# Fitting a helical minibinder to a transcriptional repressor

The surface covered by the binder was a stretch of helices and a connecting loop on a transcriptional repressor from Alphaproteobacteria. Nonpolar side chains made up much of it, with polar and charged groups alongside. The binder was a helical protein of 79 residues.

Target sequence, possibly one domain of the repressor: MVQNVAVYRGSFLINLNVKCEEMITNYKSSAIERCYEGNFSLTPQRLMVLEAVSEQEKPISAYDLRAKIKKIGADLNIATIYRILDFWCNLSLVHRISAINKFVRCTAPEEKHIHVINCCQKCEDLVETCNEAMGLDLERGTAQLGLSLTTNGHIEIPVICSRCG

Starting binder sequence: NKISEETKKEIKKVAKKLLKEYLKKEYGVDDSEEWKYYIEALAELMAIYFAKKQGDISEEYKKEMKKYIKDVIKRLLKQ

All structures and effects on binding came from computational prediction, and none was measured. Each round mutated the best binder so far, called the baseline, and was judged against it.

## The target loop and its surroundings

Round 1 made Y38->N + D71->Q. Binder Y38, on helix 2, had hydrogen-bonded to the backbone of target L42 and rested against target T43, P44 and L47. Binder D71, on helix 3, had hydrogen-bonded to target Y36. Of the two designs, the baseline was the better predicted binder. The variant could not be placed reliably. Losing the aromatic ring was a plausible cause, although the mutations were not separated.

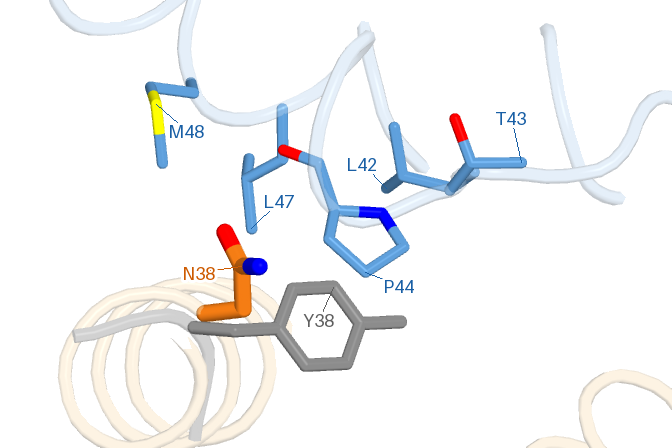
Y38->N laid onto the baseline pose near target L42, T43, P44 and L47, with the old side chain gray, the new one orange and target residues blue. Only one of the repeated predictions is pictured each time, with dashes for its possible hydrogen bonds; the text follows the consensus of the predictions, so the two can differ.

Round 2 tried I48->T + L76->Y. Binder I48, on helix 2, had touched target T25 and K28. Binder L76, on helix 3, had nestled among target I32, C35, Y36 and L42, sharing a backbone hydrogen bond with the last. The pair was worth a look because it impaired predicted binding. No dependable arrangement emerged. Tyrosine may have crowded a leucine-sized space, or threonine may have offered too little nonpolar surface.

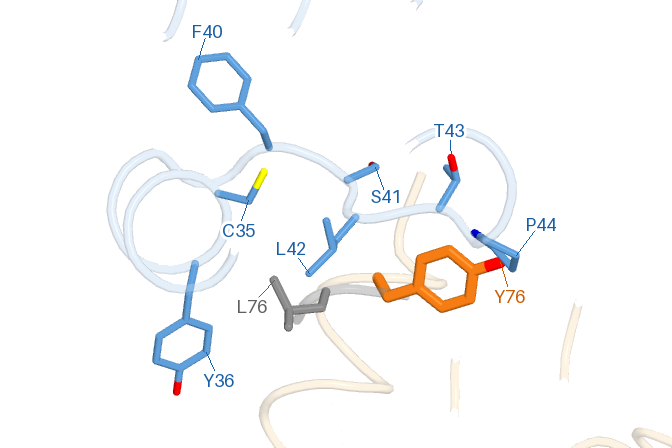
L76->Y beside target C35, Y36, F40 and L42.

Round 3 made Y38->S alone, replacing the ring that lay along target L42, T43, P44 and L47. Computed binding came out weaker than for the baseline. The binder's position became uncertain, suggesting that a small polar residue, whether serine or the earlier asparagine, lacked tyrosine's reach and packing surface.

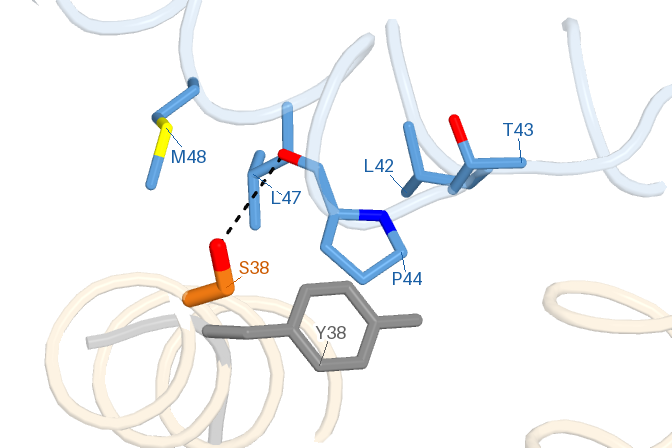
Y38->S near target L42, T43, P44 and L47.

## Binder helix 1 and the nonpolar patch

Round 4 made K8->A on helix 1, where the lysine had no persistent target contact. In this binder, the mutation did not appreciably alter predicted binding. Alanine found no partner either, as expected outside the interface, and the starting design remained the baseline.

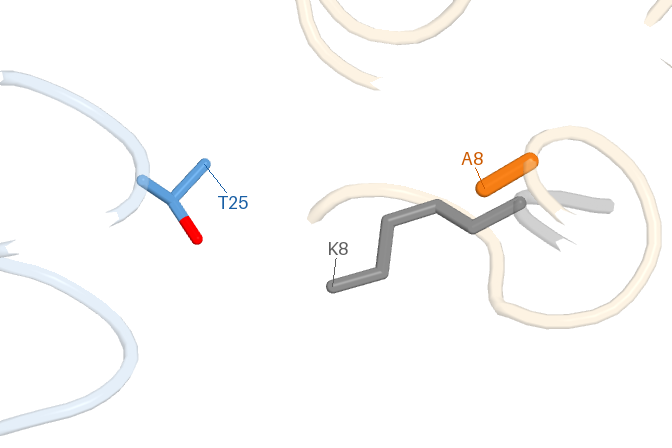
K8->A, shown with target T25.

Round 5 made L45->F on helix 2, where leucine had leaned on target K28 and L47. With phenylalanine present, the modelled hold on the target tightened greatly, and this variant became the baseline. The ring settled against target I32. A larger nonpolar side chain probably filled the patch better, although the contacts alone did not explain so large a gain.

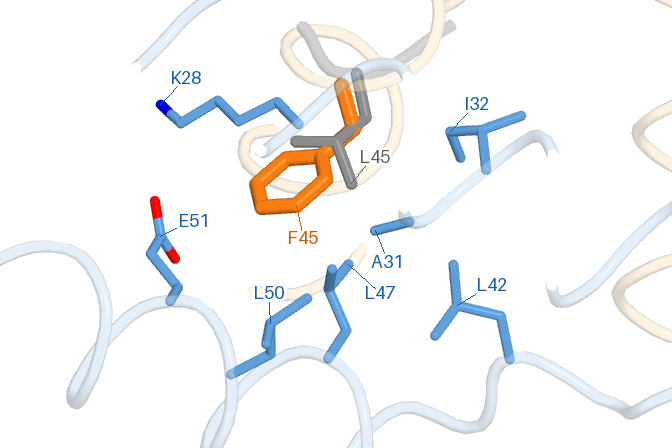
L45->F among target K28, A31, I32, L47 and L50.

Round 6 tried F45->L + R75->N. Binder F45 had touched target I32. Binder R75, on helix 3, had lain against target Y36 and hydrogen-bonded to its backbone and to target N39. Between variant and baseline, the baseline was by far the better predicted binder. No trustworthy complex emerged. Undoing the previous gain probably mattered, but the starting design had docked with leucine there, so the short asparagine likely added to the loss.

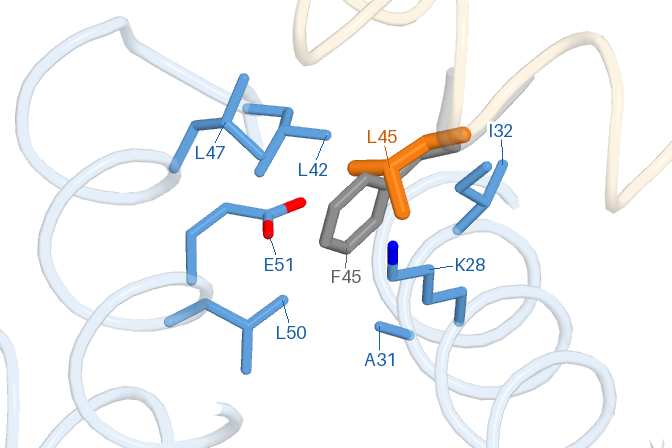
F45->L among target K28, A31, I32, L47 and L50.

Round 7 made F45->L + L76->F, changing the ring against target I32 and the leucine against target C35, Y36 and L42. The combination deserved attention because it severely impaired computed binding. Again the binder had no reliable placement. Phenylalanine at binder position 76 did not make up for its removal at 45, and may itself have been too bulky.

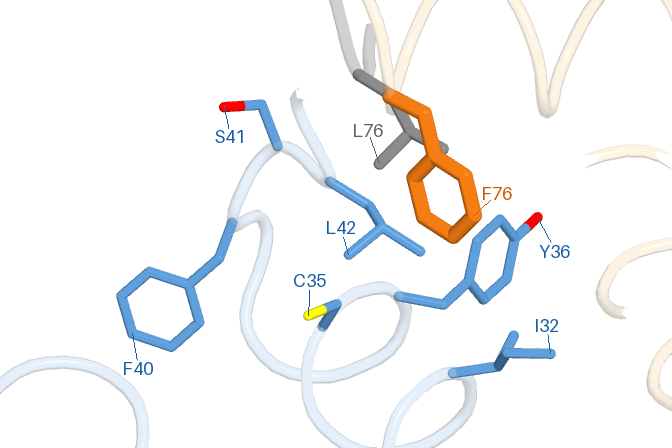
L76->F near target I32, C35, Y36 and L42.

## Along binder helix 2

Round 8 tried E44->Q + I48->L. Binder E44 had no lasting contact, and I48 only grazed target T25 and S29 in this baseline. Predicted binding came out about equal, and neither mutation was kept. Glutamine reached target T25 and leucine brushed target S29, light contacts that apparently counted for little.

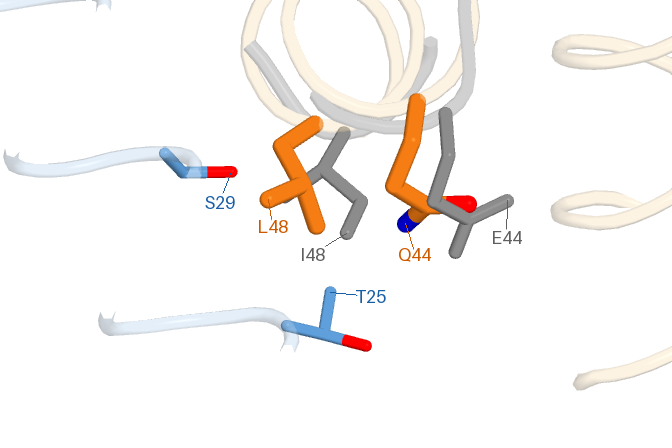
E44->Q + I48->L near target T25 and S29, with the old binder laid onto the new pose.

Round 9 made F45->A, replacing the ring beside target I32 with a methyl group. The mutation sharply reduced modelled binding. Alanine still touched target I32, so the identity of the partner did not explain the drop. Since both alanine and leucine fell well short of phenylalanine, the volume or flat shape of the ring was probably what mattered.

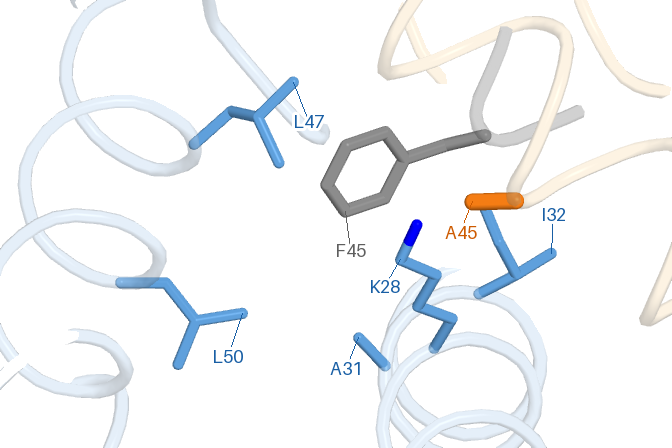
F45->A among target K28, A31, I32, L47 and L50.

Round 10 made K17->Q + A41->L. Binder K17, on helix 1, had no regular partner on the target, while A41 had touched target L47. With both mutations present, the predicted hold tightened, and both joined F45 in the baseline. Binder Q17 stayed out of contact, L41 reached target L47 and E51, and binder E44 gained a salt bridge to target K28. Extra packing by leucine was a likely reason, but neither mutation was tested alone.

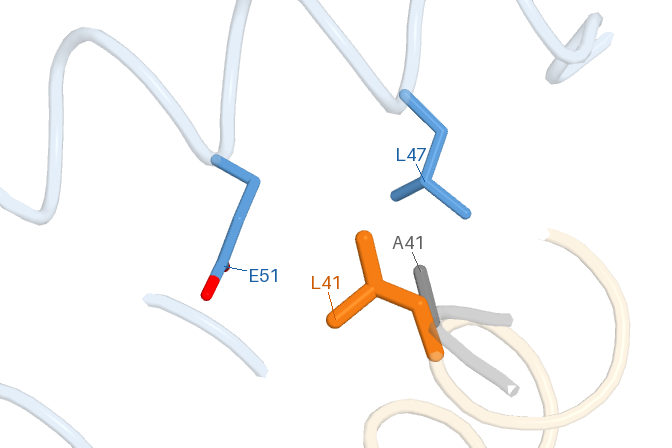
A41->L beside target L47 and E51.

## The margins and the central face

Round 11 made E21->D on binder helix 1, at a position without sustained target contact. Of the two designs, neither was clearly the better predicted binder, so the baseline stood. Aspartate likewise engaged nothing. Binder E5 came near the like-charged target E21, apparently at little cost.

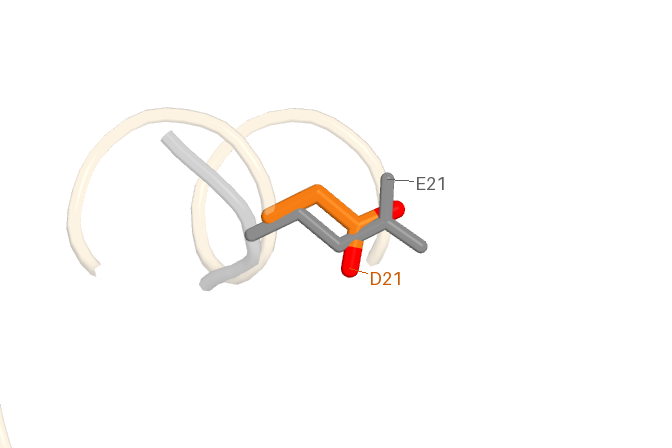
E21->D on the binder, with no target residue near enough to draw.

Round 12 tried L42->E + K52->Y on helix 2. Binder L42 had pressed against target L42 and L47. Binder K52 had formed a hydrogen bond to target N26 and a salt bridge to target E110. The pair was instructive because it greatly impaired predicted binding. The variant's placement was unresolved. Burying a carboxylate among leucines is costly, and tyrosine cannot supply lysine's positive charge, so either mutation could have been responsible.

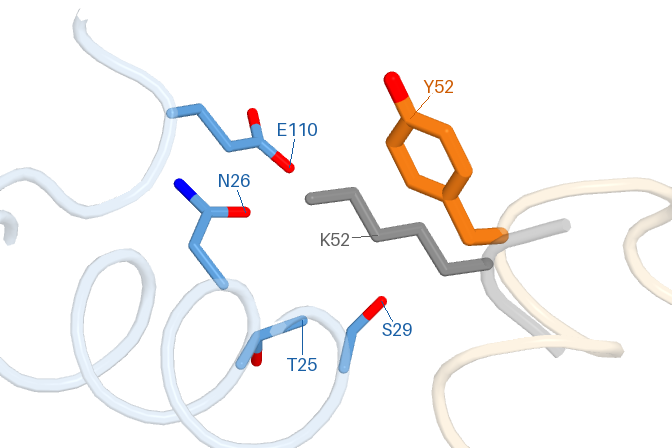
K52->Y laid onto the baseline pose near target T25, N26, S29 and E110.

Round 13 made Y37->M + R75->K. Binder Y37, on helix 2, had covered target M48 and I72, while R75 had packed against and hydrogen-bonded to target Y36. Computed binding came out level with the baseline, which was retained. Methionine only skimmed target I72. Lysine kept the packing and backbone bond to target Y36 and added a hydrogen bond to target N39. Elsewhere, binder F45 lost touch with target L50, and binder D71 lost its bond to target Y36. Another long, positive side chain seemed an adequate substitute, though gains and losses may have cancelled.

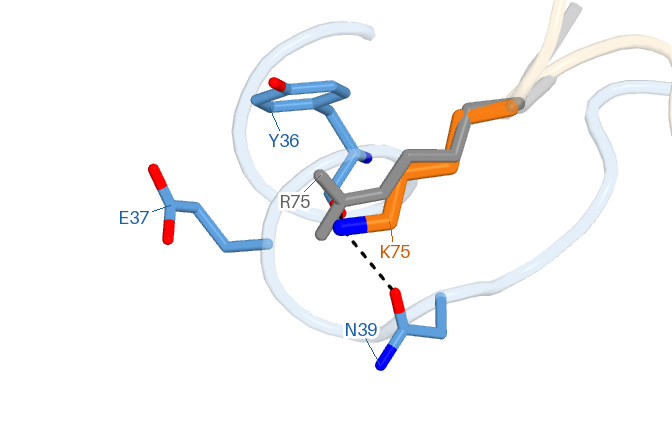
R75->K beside target Y36, E37 and N39.

Round 14 tried E34->I + M46->Q on helix 2. Binder E34 had no stable contact, and M46 lightly touched target I32. In this binder, the pair reduced predicted binding steeply. No credible docking was found, and the old contacts did not explain why. One possibility was a disturbance of the binder's own helix packing.

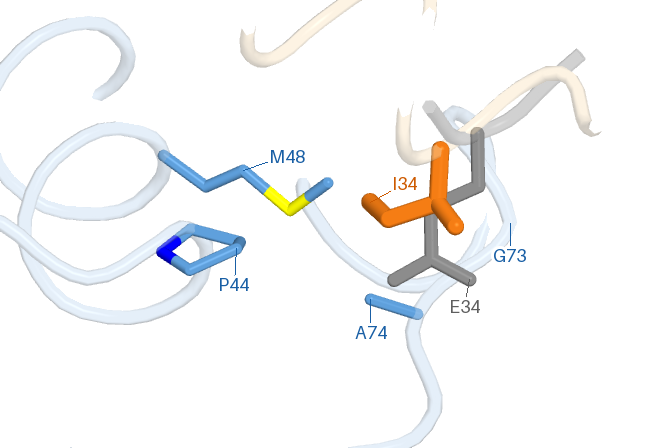
E34->I laid onto the baseline pose near target P44, M48, G73 and A74.

## Around target I32 and Y36

Round 15 made L41->F + L76->F. Binder L41 had met target L47 and E51, and L76 had met target I32, C35, Y36 and L42. With both rings present, the modelled hold loosened greatly. Binder F76 kept the same partners, but F41 now touched target K28, I32 and L47, and the binder shifted. Despite some new contacts elsewhere, binder L42 parted from target L42 and L47, and binder F45 from target K28. Added bulk at either site may have pried the central packing apart.

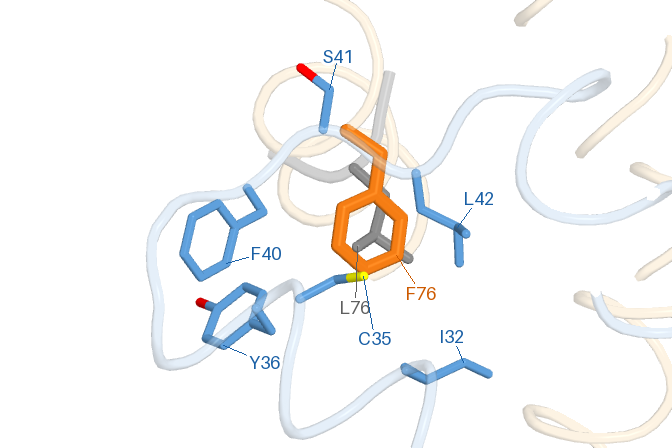
L76->F among target I32, C35, Y36 and L42.

Round 16 tried Y49->N + K52->R on helix 2. Binder Y49 had lain across target S29, I32 and E33, and K52 had bonded to target N26 and E110. Of the two designs, the baseline was much the better predicted binder. Asparagine scarcely reached target S29, and arginine held no contact despite its charge. The binder shifted, and its R75 lost a hydrogen bond to target Y36. The missing ring, the missing lysine bonds or both probably caused the decline.

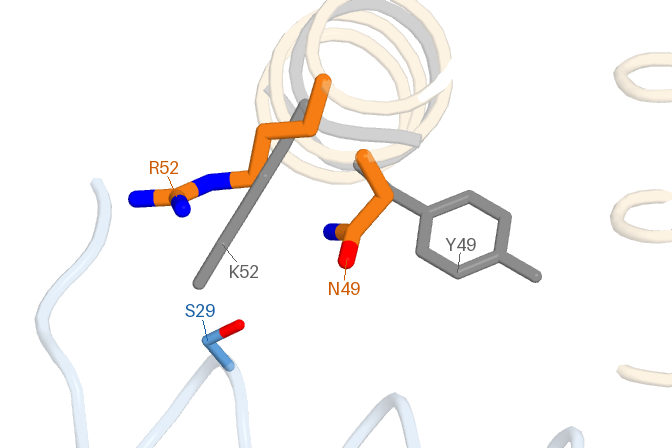
Y49->N + K52->R near target S29, with the old binder laid onto the new pose.

Round 17 made D71->E + V72->M on helix 3. Binder D71 had hydrogen-bonded to target Y36, and V72 had rested on the same residue. The pair was of interest because it left predicted binding about where it was, and it was not carried forward. Glutamate merely brushed target Y36, while methionine spanned target I32 and Y36, and binder L76 lost contact with target I32. The new packing may have offset the losses.

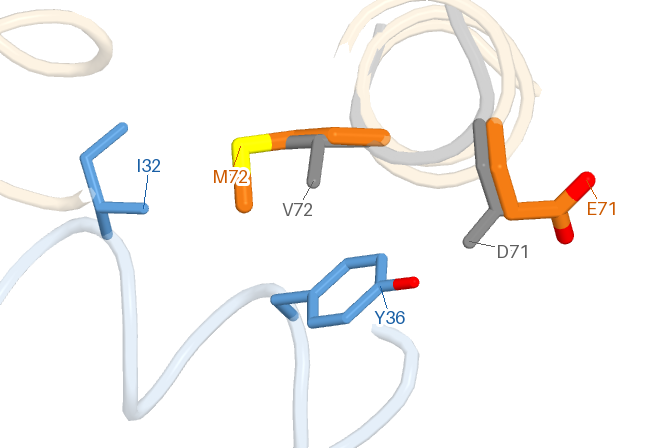
D71->E + V72->M beside target I32 and Y36.

## The interface as a whole

The best design carried K17->Q + A41->L + L45->F. It was predicted to bind far better than the start, with a confidently modelled interface in which binder F45 touched target K28, A31, I32, L47 and L50.

Final binder sequence: NKISEETKKEIKKVAKQLLKEYLKKEYGVDDSEEWKYYIELLAEFMAIYFAKKQGDISEEYKKEMKKYIKDVIKRLLKQ

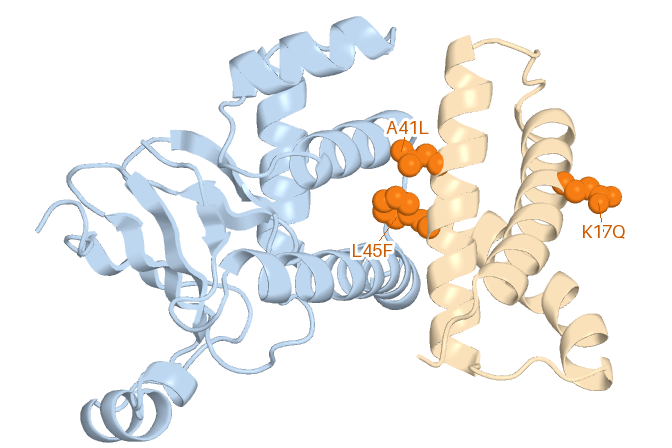
The final complex, with the target pale blue, the binder pale orange and side chains that differ from the start as orange spheres.

The predictions favored a closely fitted nonpolar face on binder helices 2 and 3. The clearest preferences in the binder, each tested by single mutations, were phenylalanine at 45 for the nonpolar patch and tyrosine at 38 for the target loop. Paired mutations gave less direct support for leucine at binder positions 41, 42 and 76, tyrosine at 49, lysine at 52 facing target N26 and E110, and a long positive side chain at 75 beside target Y36.

The predictions disfavored smaller residues at binder positions 38 and 45. More tentatively, they argued against aromatic rings at 41 or 76, a negative charge at 42, asparagine at 49 or 75, and the combination E34->I + M46->Q. The substitutions tried at binder positions 8 and 21, away from the interface, offered no predicted gain.